Client: The target is a leucine-rich repeat domain-containing protein from Oerskovia.

Target sequence: MSPRPVGAVPASIVGGLEILYVQGRLHAELDLARAQRLRSLTLAQDQVEALSSAPVLEHCGLESATRFSSSIFEGCATLRSAFVTADNRAANPGWDFSAQGEFPLERLTLMDGGARSLDGIAALPRLRGLTILPREDAGLEQHLDLRPLAACSRLRRLVLHRSGTLDNAHVLDELTDLETVKVRRGAVDRTVEDRAWLRVL

Starting binder: MNNMKLVFYRVGDDGTKRLYILEFDGDKIIVRYADVTDGEYDYEDGKLYEYLIDEVDESIVKEIGFKNLEDFKALVEIVKAMKEN

Co-folded model of the target and the binder:
Amino acid sequence: MSPRPVGAVPASIVGGLEILYVQGRLHAELDLARAQRLRSLTLAQDQVEALSSAPVLEHCGLESATRFSSSIFEGCATLRSAFVTADNRAANPGWDFSAQGEFPLERLTLMDGGARSLDGIAALPRLRGLTILPREDAGLEQHLDLRPLAACSRLRRLVLHRSGTLDNAHVLDELTDLETVKVRRGAVDRTVEDRAWLRVL
Amino acid sequence: MNNMKLVFYRVGDDGTKRLYILEFDGDKIIVRYADVTDGEYDYEDGKLYEYLIDEVDESIVKEIGFKNLEDFKALVEIVKAMKEN
Repeated sequence: MSPRPVGAVPASIVGGLEILYVQGRLHAELDLARAQRLRSLTLAQDQVEALSSAPVLEHCGLESATRFSSSIFEGCATLRSAFVTADNRAANPGWDFSAQGEFPLERLTLMDGGARSLDGIAALPRLRGLTILPREDAGLEQHLDLRPLAACSRLRRLVLHRSGTLDNAHVLDELTDLETVKVRRGAVDRTVEDRAWLRVL
Repeated sequence: MNNMKLVFYRVGDDGTKRLYILEFDGDKIIVRYADVTDGEYDYEDGKLYEYLIDEVDESIVKEIGFKNLEDFKALVEIVKAMKEN
């Protein structure tokens, strides 16, 4: 038992909470089912059993994450934005988009964890922004096939500049709302280097 | 600098609605609040109140958004535990 809680967040506070931001570990019990107004939660991932316990949650930040699956968003009907930072000790973290269902996320940021495949990202049809920034030491060896992004027709911003190779980037021409795609030098085929949406970092 | 920031909603005895923004900074608590008007939160710049944690008593505690001193002290213990780890 690694955490050493000193009690619980007082019930009189929990019922009114709209935002809880904790950098580090919360050394207290938190009853998310009682947090009926909680719209934004930032907490270590292992202190959150189920995000769906917070019924009106719109934004989550999950620190020190060790679970890298879209299934963590199951039951979260109101969740529009997620920011997940991988635990620095997690071995070769890679996001899995293959969870069943559709999730209403509009923004997803994956820090220090990557994705080996975007298969299943069609489950996030409302995405306007996607950021995947793997650890610098792991991202350069990765190929990432962009073809599944054709299903994210509302995508406006794509940030992938820590990925080494981005295959099939021409599919992004199908995304009529696309404004910005940030990539590293050399990540995309020369045939797409002149696109107005492309930003080389 | 802070490890914890809380924003929570209160309805006062007279029905007034207020959001409290609490940030812990060392031995101090920094408190701001936003009035809730027509469903919108109006965060007022320049209305920032600072208290030494040890000086918060029954006369102050409700003004900074807590039901009672017991609840305030419980939250203080949580914050102290966070800083020790």

Every structure here is predicted, and every verdict on binding is computed from those structures rather than measured.

The first trial changes binder leucine 6 to phenylalanine and isoleucine 78 to methionine. What happens?

Consultant: Leu6, on the binder's first strand, rests against target Leu17 and Leu20, while Ile78, on its second helix, meets target Val6, Val9 and Ala28. Predicted affinity falls sharply. No reliable bound arrangement emerges. Both replacements are hydrophobic, so shape may be the problem, but neither edit can be blamed alone.

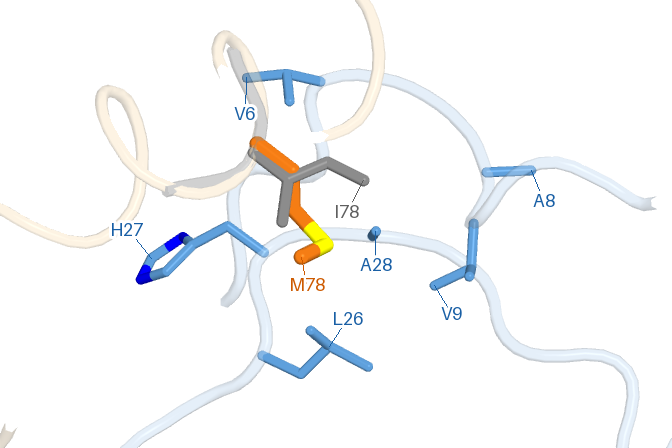
Binder isoleucine 78 to methionine, overlaid on the earlier pose near target Val6, Val9 and Ala28, with the old side chain gray, the new one orange and target residues blue. Each close-up shows one of several predicted models, with close polar atoms joined by dashes; the text goes by what most predictions agree on, which may be fewer bonds.

Client: What about binder tyrosine 9 to glutamine with glutamate 77 to alanine?

Consultant: Tyr9 pairs its backbone with target Gly16 and lies against target Glu18 and Arg37; Glu77 only grazes target Val6. The modelled interface improves, making this the running best.

The binder shifts. Its Gln9 makes backbone hydrogen bonds with target Glu18 and Ile19, plus a further hydrogen bond to Glu18, while its Ala77 stays peripheral. Binder Val7 replaces Lys5 as the backbone partner of target Tyr21. This new strand alignment may explain the gain, though the edits' contributions cannot be separated.

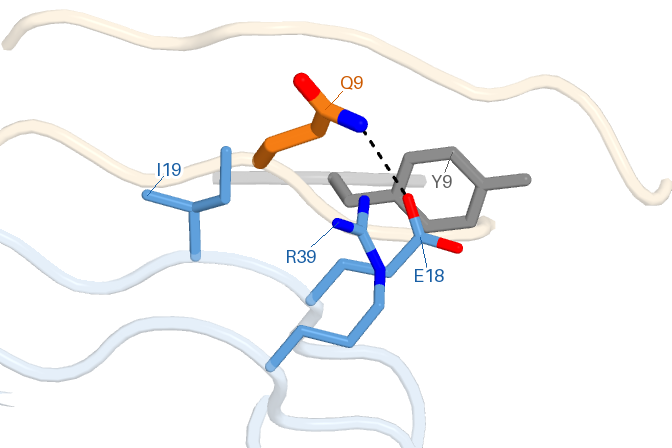
Binder tyrosine 9 to glutamine near target Glu18, Ile19 and Arg39, with the old binder overlaid on the new pose.

Client: With those edits carried forward, how does binder valine 7 to isoleucine fare?

Consultant: Val7 leans on target Tyr21 as well as pairing with its backbone. The variant ranks about level with the running best, which stays. Ile7 keeps both interactions, so the extra carbon seems to add little in this design.

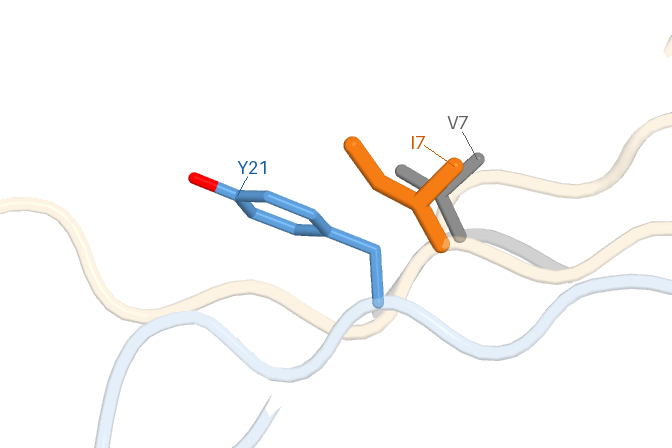
Binder valine 7 to isoleucine beside target Tyr21.

Client: And binder leucine 75 to alanine?

Consultant: Leu75 reaches from the second helix to target Ile13. The design ranks far worse, with no dependable placement on the target. Alanine is probably too short to cover Ile13, and it may also leave the binder's helix less well supported.

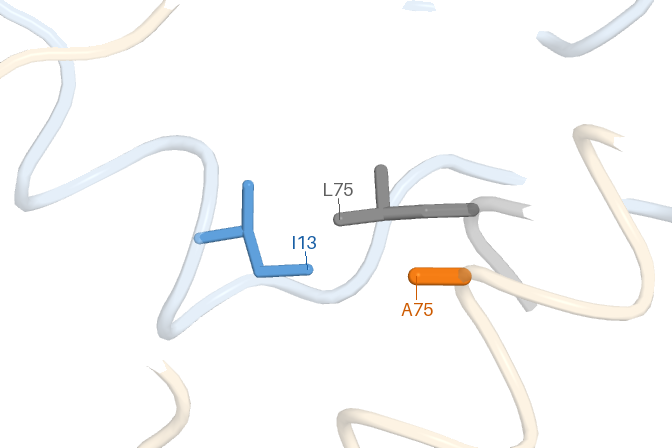
Binder leucine 75 to alanine beside target Ile13.

Client: What follows from binder phenylalanine 66 to arginine plus aspartate 71 to asparagine?

Consultant: Phe66, in a loop, also touches target Ile13. Asp71, on the second helix, sits against target Pro10 and hydrogen-bonds to target Ser12. The modelled interface deteriorates badly, leaving the new contacts uncertain. Arginine brings charge to a hydrophobic spot, and asparagine may accept the hydrogen bond less well; either could be responsible.

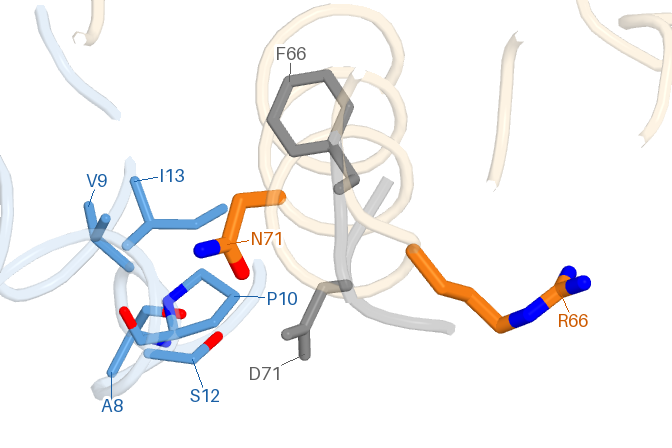
Binder phenylalanine 66 to arginine and aspartate 71 to asparagine, overlaid on the earlier pose near target Pro10, Ser12 and Ile13.

Client: How about binder asparagine 3 to histidine?

Consultant: Asn3 sits in a loop and hydrogen-bonds through its backbone to target Gln23. Predicted affinity holds roughly steady, and the edit is not kept. His3 makes the same bond, which presumably depends little on the side chain.

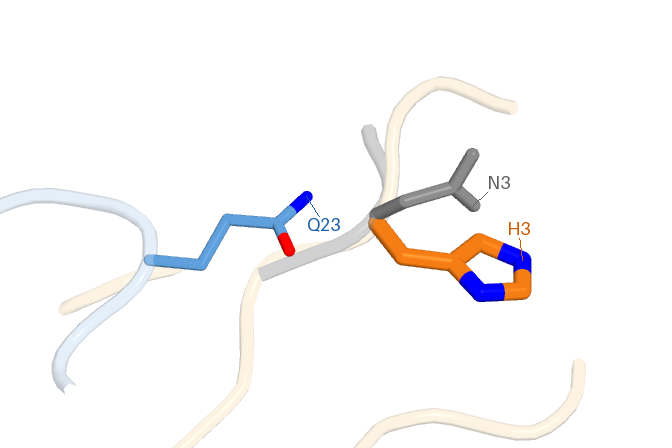
Binder asparagine 3 to histidine beside target Gln23.

Client: Suppose the edits are binder methionine 4 to phenylalanine and asparagine 85 to tyrosine?

Consultant: Both are loop positions. Met4 brushes target Gln23 and Gly24, and Asn85 lies against target Pro3 and His27. This pair ranks worse than the running best.

Binder Tyr85 keeps the same partners, while Phe4 settles against target Leu20, Val22 and Leu26, and the strand slips back to its starting alignment. The ring may gain its hydrophobic contacts at the cost of a more favorable pairing, although this trial isolates neither edit.

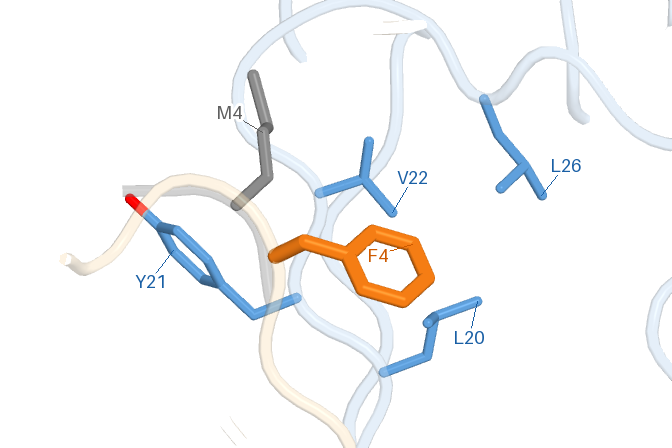
Binder methionine 4 to phenylalanine near target Leu20, Val22 and Leu26, with the old binder overlaid on the new pose.

Client: What does binder valine 11 to lysine do?

Consultant: Val11, on the first strand, pairs with the backbone of target Gly16 and touches target Glu18 and Arg37. Predicted affinity falls. Lys11 preserves the backbone bond but puts a positive charge near that arginine, so repulsion is a likely cause, despite the neighboring glutamate.

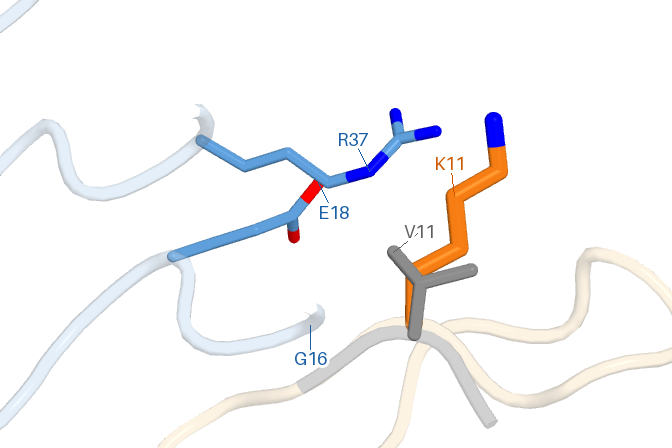
Binder valine 11 to lysine among target Gly16, Glu18 and Arg37.

Client: And binder isoleucine 78 to threonine together with alanine 81 to leucine?

Consultant: Ile78 occupies the patch formed by target Val6, Val9 and Ala28, and Ala81, a helical turn along, meets target His27. The result ranks far worse, and no convincing complex is predicted. Threonine may be too small and polar for the patch, or leucine may crowd the histidine, or both.

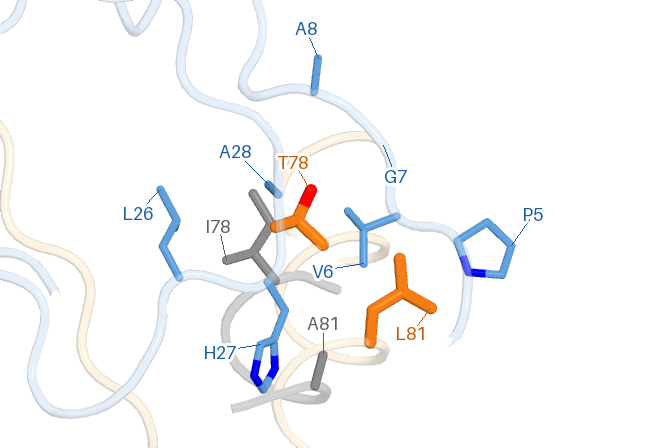
Binder isoleucine 78 to threonine and alanine 81 to leucine near target Val6, His27 and Ala28.

Client: What comes of binder methionine 4 to proline?

Consultant: Met4 has only glancing contact with target Gln23 and Gly24. Predicted affinity rises, and this becomes the running best. Pro4 merely skims target Gln23, and binder Arg10 loses its contacts with target Ser12 and Ile13, so the contacts do not explain the gain. Proline might stiffen the loop leading into the paired strand.

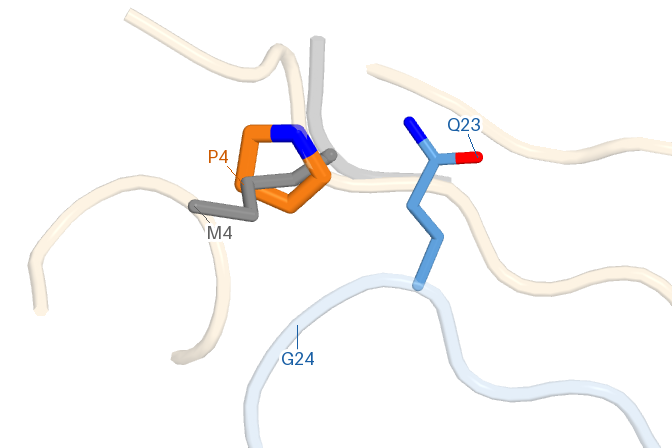
Binder methionine 4 to proline beside target Gln23 and Gly24.

Client: With that proline in place, what about binder glutamate 84 to arginine?

Consultant: Glu84, late in the second helix, has no consistent partner on the target. The modelled interface is about as good as before, so the running best stands. Arg84 just reaches target Arg4 and Val6, probably too loosely for the charge reversal to matter.

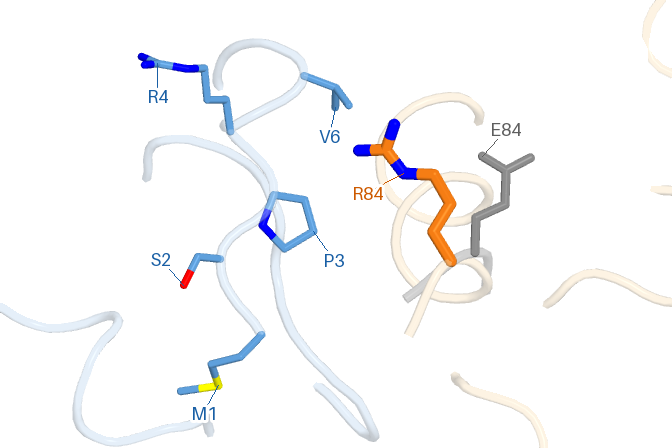
Binder glutamate 84 to arginine near target Arg4 and Val6.

Client: How does binder isoleucine 78 to alanine turn out?

Consultant: Ile78 still nestles among target Val6, Val9 and Ala28. There is a steep fall in predicted affinity. Ala78 makes only faint contact with target Leu26, His27 and Ala28. This edit comes alone, so it points directly to position 78, which apparently needs enough hydrophobic bulk to fill the patch.

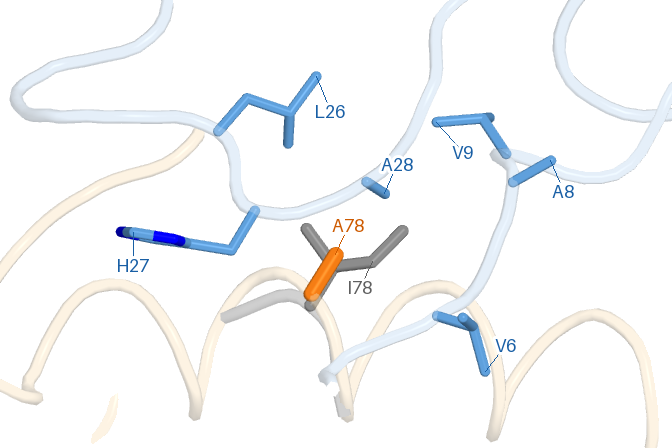
Binder isoleucine 78 to alanine near target Val6, Val9, Leu26, His27 and Ala28.

Client: And binder methionine 82 to asparagine?

Consultant: Met82 extends from the second helix onto target Val22. Here the modelled interface deteriorates greatly. Asn82 instead lies against target His27 and hydrogen-bonds to its backbone, while binder Lys5 loses its backbone pairing and packing with target Gln23. The new polar bond seems a poor trade for a hydrophobic contact and one end of the strand pairing.

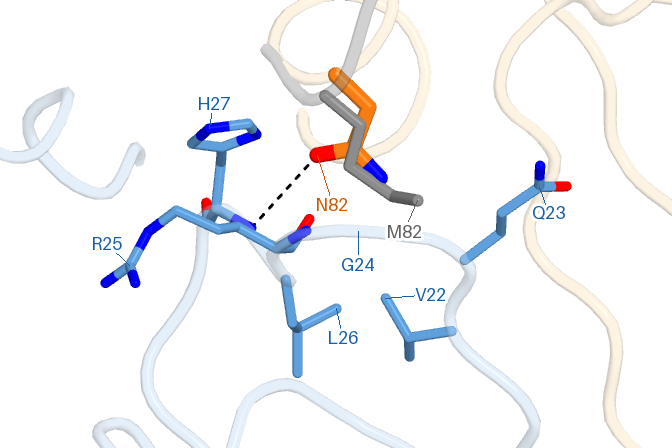
Binder methionine 82 to asparagine near target Val22, Gln23 and His27.

Client: What happens with binder valine 7 to isoleucine on the current running best?

Consultant: Val7 still has backbone pairing and packing with target Tyr21. This time the design ranks better and becomes the running best. Ile7 keeps the same contacts, so they offer no explanation. The earlier, neutral trial lacked binder Pro4, which suggests that the value of the larger side chain depends on its surroundings, though variation between predictions could also contribute.

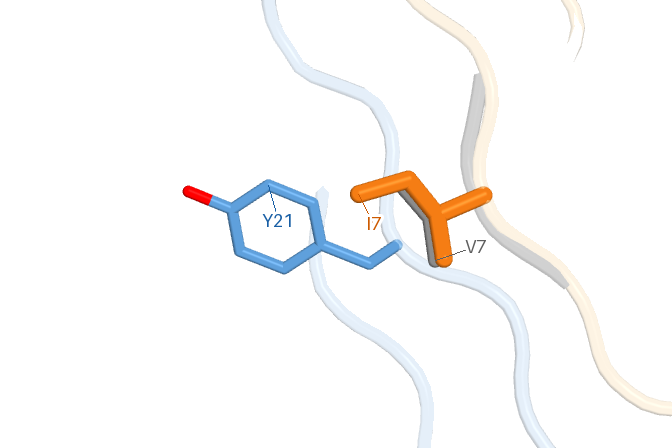
Binder valine 7 to isoleucine next to target Tyr21.

Client: Building on that, what about binder alanine 74 to glutamine?

Consultant: Ala74, on the second helix, touches target Pro10. Predicted affinity is essentially unchanged, and alanine stays. Gln74 keeps that contact and adds hydrogen bonds to the backbone of target Val6 and Ala8. These may only repay the cost of displacing water and fixing a flexible side chain.

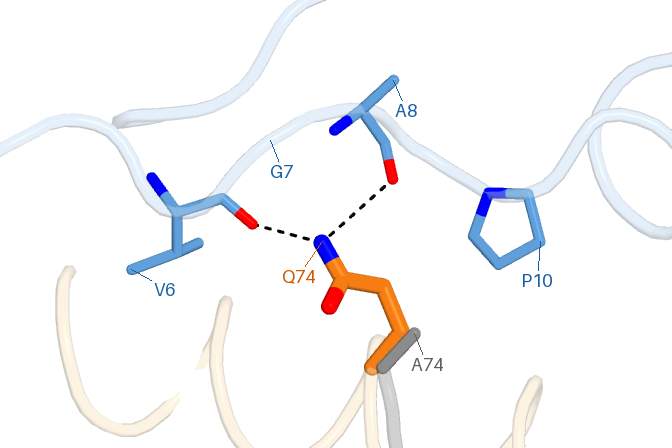
Binder alanine 74 to glutamine near target Val6, Ala8 and Pro10.

Client: And binder phenylalanine 66 to aspartate?

Consultant: Phe66 lies against target Ile13. The variant ranks far below the running best. Asp66 finds no lasting partner, and the binder shifts: its Ala74 now meets target Ile13, while its Phe8 leaves target Leu20 and its Asp71 leaves target Pro10. Consistent with the earlier trial involving arginine, this position appears to need a hydrophobic side chain.

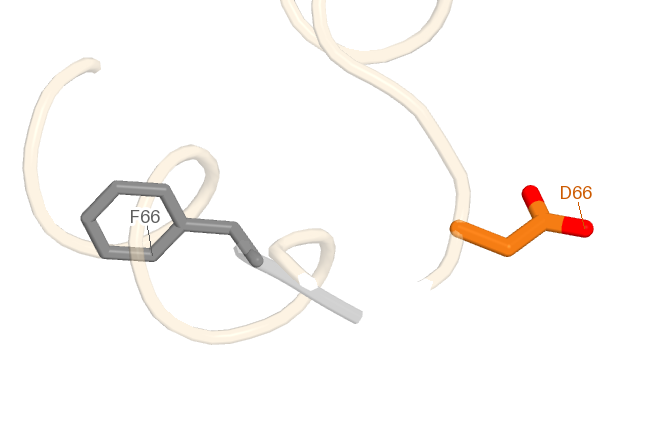
Binder phenylalanine 66 to aspartate, with the old binder overlaid on the new pose and no target residue close enough to draw.

Client: Which design is best overall?

Consultant: It is the binder carrying methionine 4 to proline, valine 7 to isoleucine, tyrosine 9 to glutamine and glutamate 77 to alanine. It ranks far better than the start, and its interface is predicted with confidence.

Final binder: MNNPKLIFQRVGDDGTKRLYILEFDGDKIIVRYADVTDGEYDYEDGKLYEYLIDEVDESIVKEIGFKNLEDFKALVAIVKAMKEN

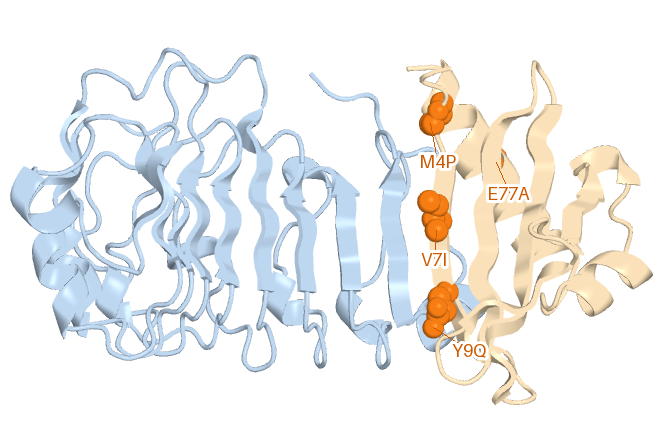
The whole final complex, with the target pale blue, the binder pale orange and side chains that differ from the start as orange spheres.

Client: So what does this target want from a binder?

Consultant: The predictions favor a strand paired along the target's backbone from Gly16 to Gln23, through binder Lys5, Ile7, Gln9 and Val11. Between these, binder Leu6 and Phe8 cover target Leu17, Leu20 and Val22. The preferred binder has proline at 4, a branched hydrophobic residue at 7, and glutamine at 9 bonding to target Glu18, although that glutamine arrives together with alanine at 77. Valine suits binder position 11, where positive charge near target Arg37 is best avoided.

They also favor hydrophobic cover from the binder's second helix and a nearby loop: Phe66 and Leu75 on target Ile13, Ile78 on target Val6, Val9 and Ala28, and Met82 on target Val22. Avoid small or polar replacements at these binder positions, since each has a single edit of that kind that greatly lowers predicted affinity. Binder positions 3, 74 and 84 tolerate the edits tried without benefiting. Extra hydrogen bonds or packing do not by themselves improve the modelled interface, particularly when the strand pairing is disturbed.